# A nanobody against a UPF0033 domain

Our starting design is a nanobody set against a UPF0033 domain-containing protein from the Terrabacteria group.

The target: MQIVDARGLSCPEPAMMAYDALEEFPNEPVKILVSNATSKVNVSEVARRKRREVTVERDGDDFVIIVQ

The starting nanobody: QVQLQESGGGLVQAGGSLRLSCAASERNPRIQLMGWFRQGPGKEREFAAAIRLKWGITYYADSVKGRFTISRDNDKNTVYLQMNSLKPDDTAVYYCAANTLYVGLAMRRAEEWNYWGQGTQVTVSS

Predicted starting complex, target first:
């Protein structure tokens, strides 16, 4: 599973990182970590536009986005 | 396997400038982040600067902001560190690093990087 640790980064960087990782790993599970709801929404939208299945979980104040 | 080759270190007087280069091999095209750490006498290796190769977004340690500039030449798989207004406290071994992992602010920790050069000595005299 590929990991994208975008915690602490501001919009638009987490979504940009997610886009790049999903382009590089189109057929592998990707876990994306972000620290705010805006980034969670934007990263999830990037993944859904690429027609990937998205699961979102919380880890304290952070969000864990699993893209399958 | 990624190999990193640093160049450009040396001796310079305070107030002077040096430009470091680090060339990465072409064997791992997934390198997305390159940067520099430094280790001064009696100190731990510390983050200096990094650049995301695709977007050109740069990151600097507070101690070097405004004096150091990181840049890249993606056609040559090379990054540069332009060091201006050098101070004796900048004396260190400078290590090039590269990363195929997608890290954010964790890039400031040396253990988060998976490829390292051998280091080049920079000495700033008074």
């Amino acid at each position: 599973m590929q990991i994208v640790d975008a915690r602490g980064l501001s919009c638009p960087e987490p979504a940009m990182m997610a886009y790049d990782a999903l382009e590089e790993f189109p057929n592998e599970p990707v876990k994306i970590l972000v620290s705010n709801a805006t980034s969670k929404v934007n990263v999830s939208e990037v993944a859904r536009r690429k027609r990937r299945e998205v699961t979102v979980e919380r880890d304290g104040d952070d969000f864990v986005i699993i893209v399958q | 396997q990624v190999q990193l080759q640093e160049s450009g270190g040396g001796l310079v007087q305070a107030g002077g400038s040096l430009r470091l280069s680090c060339a990465a091999s072409e064997r791992n095209p997934r390198i997305q982040l390159m940067g520099w750490f430094r280790q001064g006498p009696g100190k731990e290796r510390e983050f200096a600067a990094a650049i995301r190769l695709k977007w050109g977004i740069t990151y600097y340690a507070d101690s070097v902001k405004g004096r150091f500039t990181i840049s890249r030449d993606n056609d040559k798989n090379t990054v540069y560190l332009q060091m201006n207004s050098l101070k004796p406290d900048d004396t260190a071994v400078y290590y090039c690093a590269a990363n195929t992992l997608y890290v954010g602010l964790a890039m400031r920790r040396a253990e988060e990087w998976n490829y390292w050069g051998q280091g080049t000595q920079v000495t700033v005299s008074s």

We number sequentially along each chain, without an antibody scheme. The nanobody's CDR2 lies against a target helix, touching Glu13, Met16, Met17 and Asp20. CDR3 reaches that helix too, and pairs backbone to backbone with the target's strand at Asp5. CDR1 rests on the target's Phe25.

Every structure here is computed, and each change's effect is inferred from those predictions, not measured. We compare each mutant with the best design so far, the reference.

## The helix face and strand edge

For asparagine in place of the nanobody's Tyr102, the model expects binding to fall sharply. The tyrosine lies against the target's Val4, Asp20 and Ala21, hydrogen-bonds to Glu24 and pairs its backbone with Asp5. Asparagine is probably too short to span that surface, and the mutant has no reliable placement.

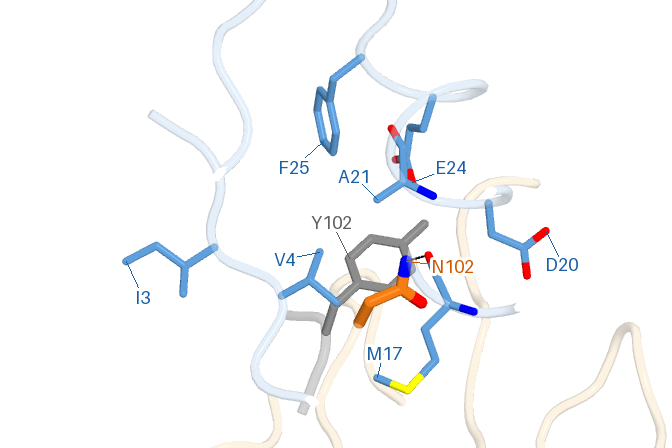
Asparagine (orange) in place of Tyr102 (gray), with target residues in blue, including Val4, Asp20 and Glu24. Here and below, any dashes link polar atoms that lie close in one sampled model; the description keeps to bonds found in a majority of the models.

With phenylalanine in place of Arg52 and leucine in place of Tyr59, predicted contact with the target weakens greatly. Arg52 rests on the target's Met17, and Tyr59 hydrogen-bonds to its Glu13. Neither replacement can offer that acid a polar partner, though we cannot divide the blame.

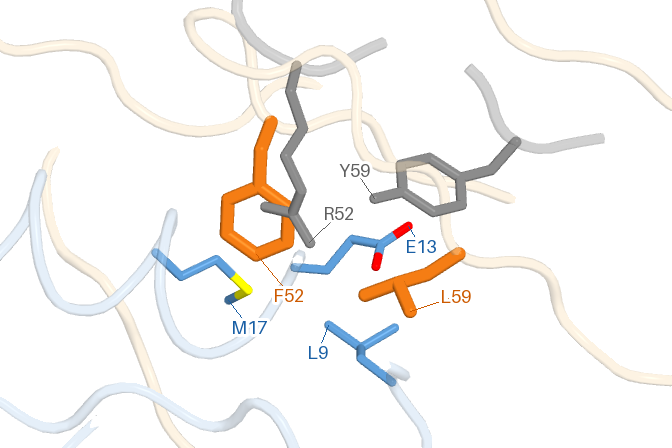
Phenylalanine at 52 and leucine at 59, near target Glu13 and Met17.

The mutant with glutamate in place of Tyr59 and histidine in place of Tyr102 is predicted to bind far more weakly than the reference. Its position on the target is uncertain. Glutamate may repel the target's Glu13, and histidine may fall short of Glu24; either could suffice.

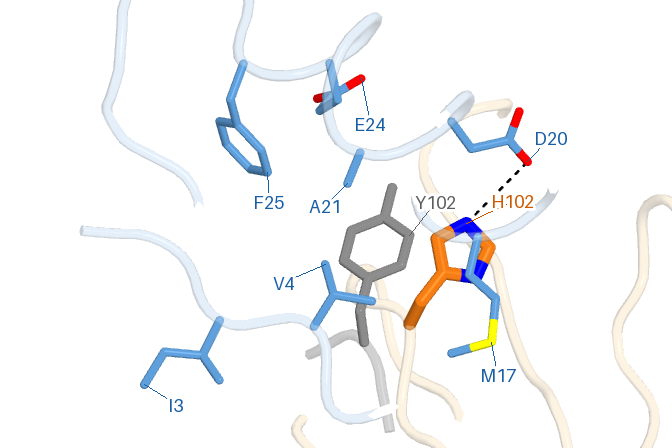
Histidine at 102, with target Val4, Asp20 and Glu24.

For aspartate in place of Gly104, the model expects a steep drop in binding. This glycine makes a backbone hydrogen bond with the target's Asp5. A side chain may crowd that close approach, and no convincing complex emerges.

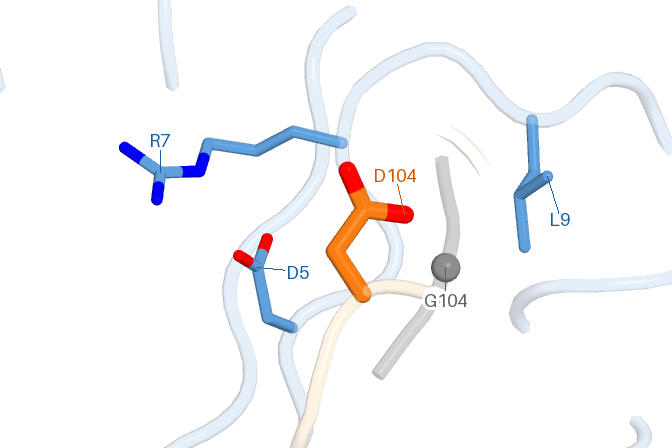
Aspartate at 104, laid onto the earlier pose beside target Asp5, Arg7 and Leu9.

## Along the helix and its rim

With tryptophan in place of Arg30 and valine in place of Ile57, predicted binding weakens. Position 30 shifts from the target's Phe25 to Glu24, while the shorter valine only grazes Glu13 and Met16, where isoleucine sits snugly. Looser packing is plausible, but neither change is tested alone.

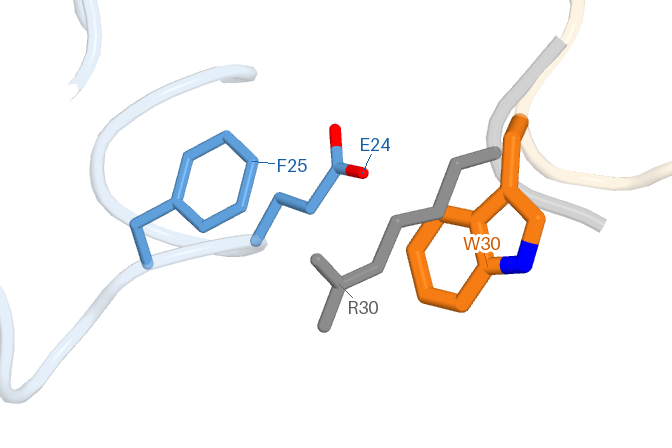
Tryptophan at 30, beside target Glu24 and Phe25.

The mutant with glycine in place of Arg52 is expected to bind much more weakly. Here the change stands alone, and the model cannot settle on a complex. Glycine removes both the cover over the target's Met17 and a positive charge near Glu13, and both may matter.

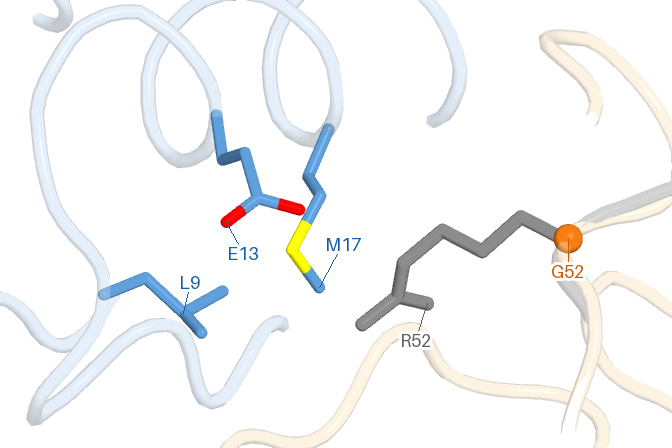
Glycine at 52, laid onto the earlier pose near target Glu13 and Met17.

For arginine in place of Lys54, the model expects binding to hold about level. Arginine keeps the salt bridge to the target's Asp20 and adds packing against Tyr19, with no evident benefit. Either positive side chain seems to serve, and we keep lysine.

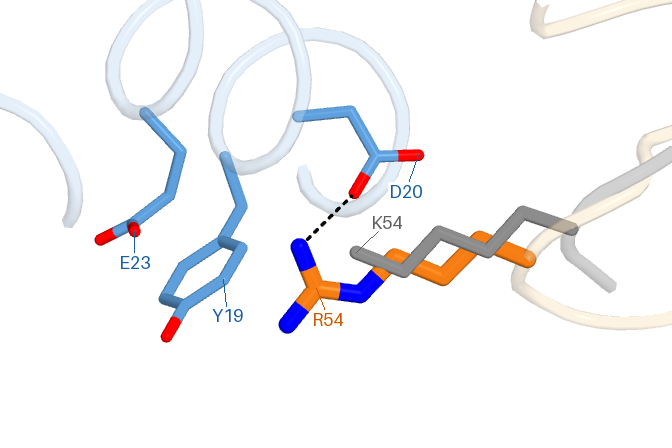
Arginine at 54, with target Tyr19, Asp20 and Glu23.

## Between strand and helix

With threonine in place of Tyr102, predicted contact with the target weakens, and the docking becomes uncertain. Like asparagine, threonine is polar but short, so it probably cannot reach from the target's Val4 across to Glu24.

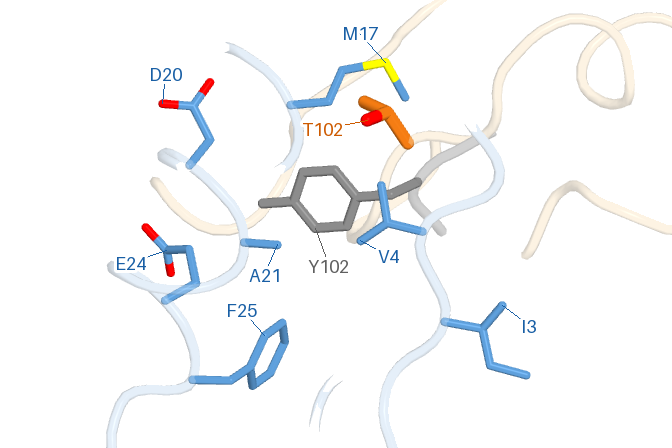
Threonine at 102, with target Val4, Ala21 and Glu24.

The mutant with serine in place of Pro29 and arginine in place of Tyr102 is predicted to bind more strongly than the reference. Arginine keeps the packing on the target's Val4 and Ala21 and the backbone bond to Asp5, and forms salt bridges with Asp20 and Glu24. Elsewhere, the nanobody's Leu105 gains a backbone bond to the target's Arg7, while Trp55 loses its hydrogen bond to Asp20.

A long, positive side chain suits those acids, and neither proline nor serine at 29 makes lasting contact with the target. Still, the changes come together, so we cannot credit arginine alone. Both enter the new reference.

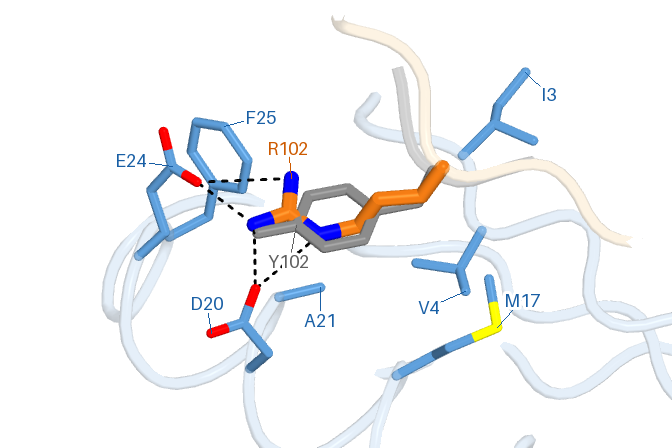
Arginine at 102, with target Val4, Asp20, Ala21 and Glu24.

## The strand edge

For asparagine in place of Gly104, the model expects binding to fall steeply, and finds no dependable arrangement. Asparagine is neutral, so repulsion from the target's Asp5 cannot explain both this result and the aspartate one. Lack of room, or a backbone shape that favors glycine, could.

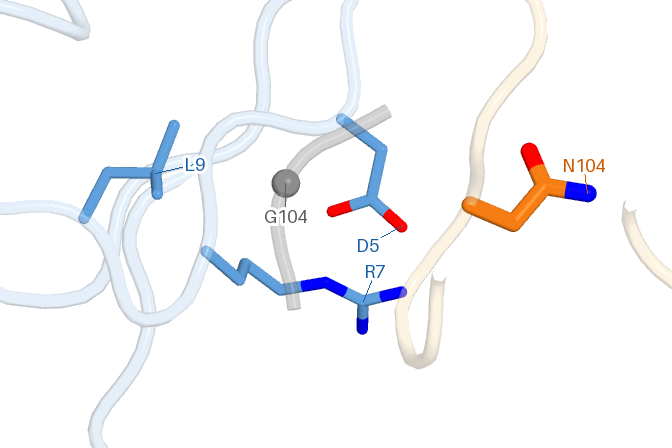
Asparagine at 104, laid onto the earlier pose beside target Asp5, Arg7 and Leu9.

With isoleucine in place of Gly104 and lysine in place of Ala106, predicted binding weakens drastically. Ala106 only brushes the target's Asp5, and although lysine could complement that acid, no clear complex forms. Crowding at 104 would fit, but lysine may contribute.

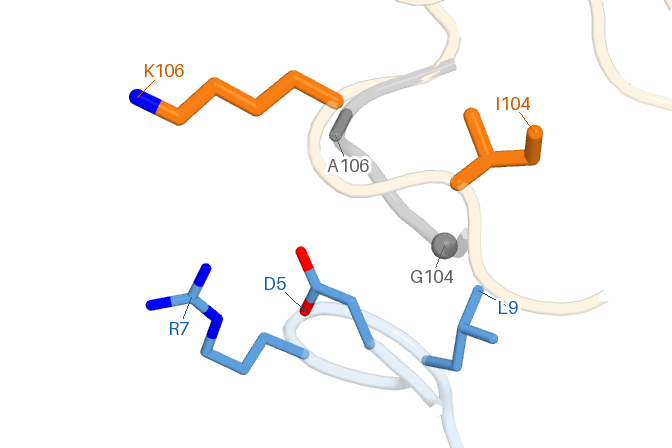
Isoleucine at 104 and lysine at 106, laid onto the earlier pose near target Asp5 and Arg7.

The mutant with isoleucine in place of Arg102 and tryptophan in place of Gly104 is expected to bind far more weakly. Isoleucine cannot form salt bridges to the target's Asp20 and Glu24, and tryptophan adds bulk where the backbones meet. Either might explain why its placement is unresolved.

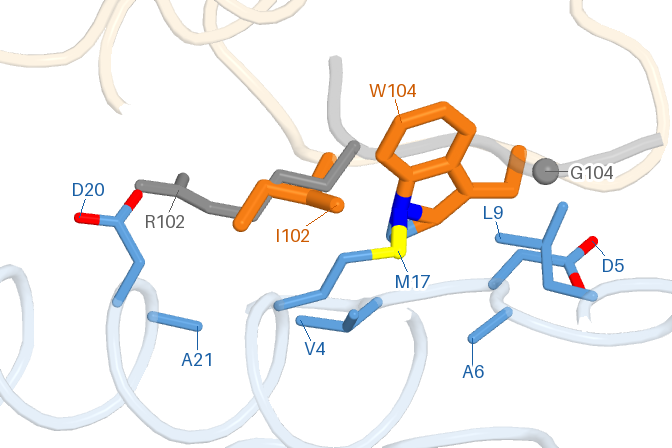
Isoleucine at 102 and tryptophan at 104, with target Val4, Asp5 and Asp20.

## The helix's acidic residues

For asparagine in place of Gln32, the model expects binding to fall. Glutamine lightly touches the target's Asp20 and Glu24; the shorter asparagine loses touch. The nanobody's Arg102 loses its bridge to Asp20, Leu105 its backbone bond to Arg7, and Trp55 its packing on Met17.

In exchange, Trp55 regains its bond to Asp20, Ile57 packs against Met16, and Tyr59 against Glu13. Gln32 may therefore help position its neighbors.

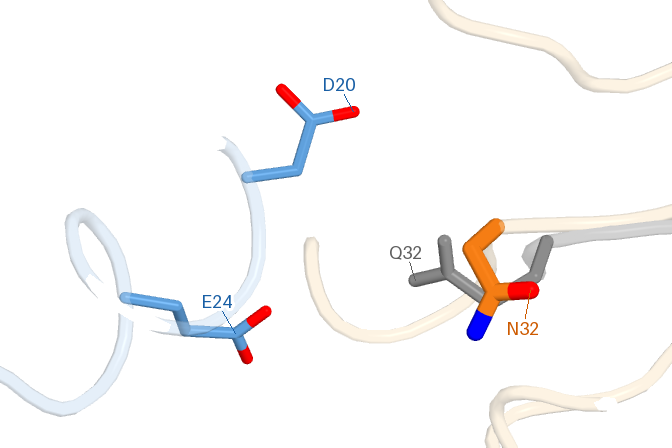
Asparagine at 32, near target Asp20 and Glu24.

With lysine in place of Tyr59, predicted contact weakens severely, leaving no trustworthy pose. Charge alone would favor lysine beside the target's Glu13. Since leucine and glutamate also appear in much weaker predicted binders, albeit with other changes, the site may need tyrosine's rigid ring and hydroxyl.

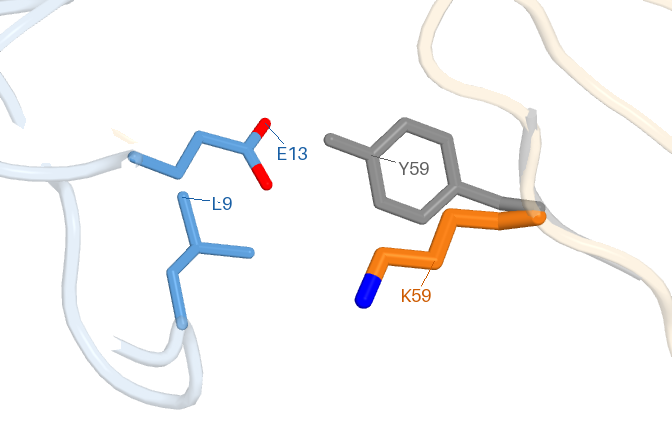
Lysine at 59, laid onto the earlier pose near target Leu9 and Glu13.

## CDR3 along the strand and loop

The mutant with aspartate in place of Leu105 is predicted to bind far more strongly than the reference. Both residues bond through the backbone to the target's Arg7 and lie against Gly8; elsewhere, Tyr59 gains packing on Glu13. These contacts hardly explain so large an effect. A negative charge near Arg7 may help, though no salt bridge appears. This becomes our reference.

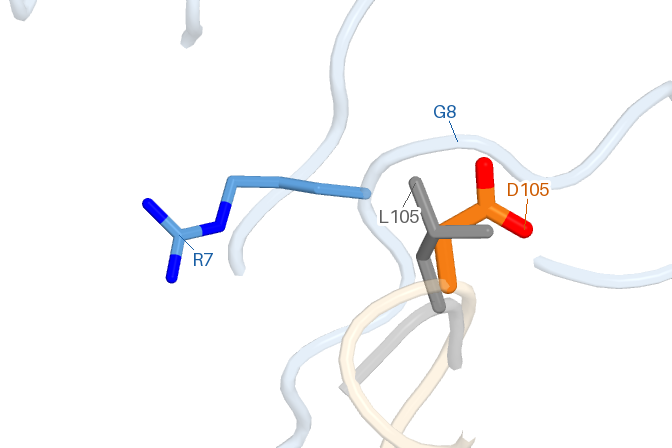
Aspartate at 105, beside target Arg7 and Gly8.

For tyrosine in place of Val103, the model expects a large fall in binding. Valine only skims the target's Asp5 and Met17, but sits between nanobody residues that pair with the strand. A bulky ring may disrupt that pairing, and the complex is left ill defined.

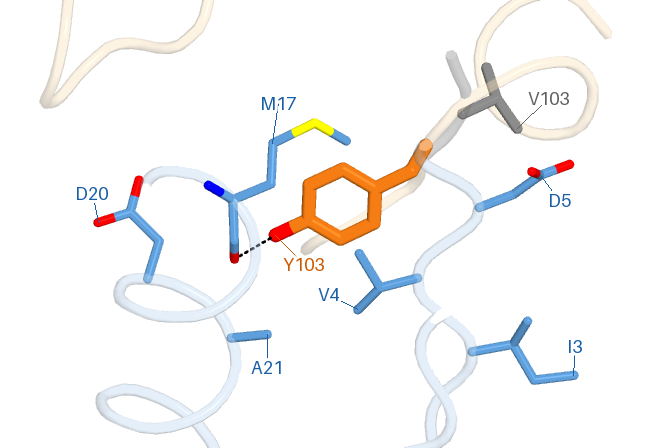
Tyrosine at 103, with target Val4, Asp5 and Met17.

## The whole interface

The best design carries serine in place of Pro29, arginine in place of Tyr102 and aspartate in place of Leu105. It is predicted to bind far better than the start, with a well-defined interface.

Its sequence: QVQLQESGGGLVQAGGSLRLSCAASERNSRIQLMGWFRQGPGKEREFAAAIRLKWGITYYADSVKGRFTISRDNDKNTVYLQMNSLKPDDTAVYYCAANTLRVGDAMRRAEEWNYWGQGTQVTVSS

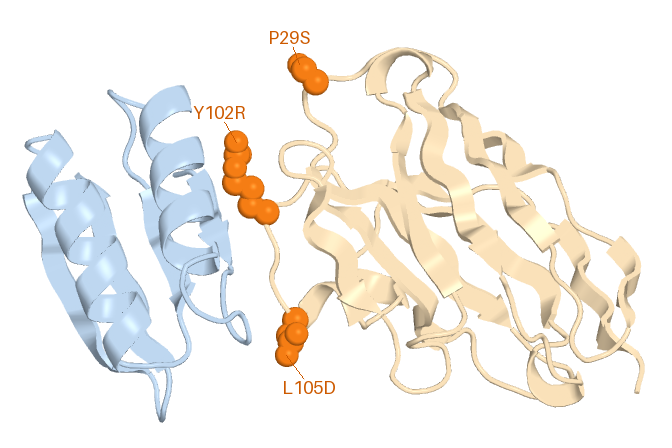
The final complex, target pale blue and nanobody pale orange, with changed side chains as orange spheres.

So what does this target want? Along its helix, the predictions favor positive side chains facing acids: Arg52 bridging to Glu13, lysine or arginine at 54 to Asp20, and Arg102 to Asp20 and Glu24. Around them, the nanobody's Trp55 covers Met16 and Met17, Ile57 and Tyr59 meet Glu13, and glutamine is preferred to asparagine at 32.

Along the target's strand and loop, they favor backbone pairing from positions 102, 104 and 105, with glycine at 104 and aspartate at 105. They argue against short side chains at 102, a large ring at 103, every side chain tried at 104, stripping Arg52, or trading Tyr59 for charge alone.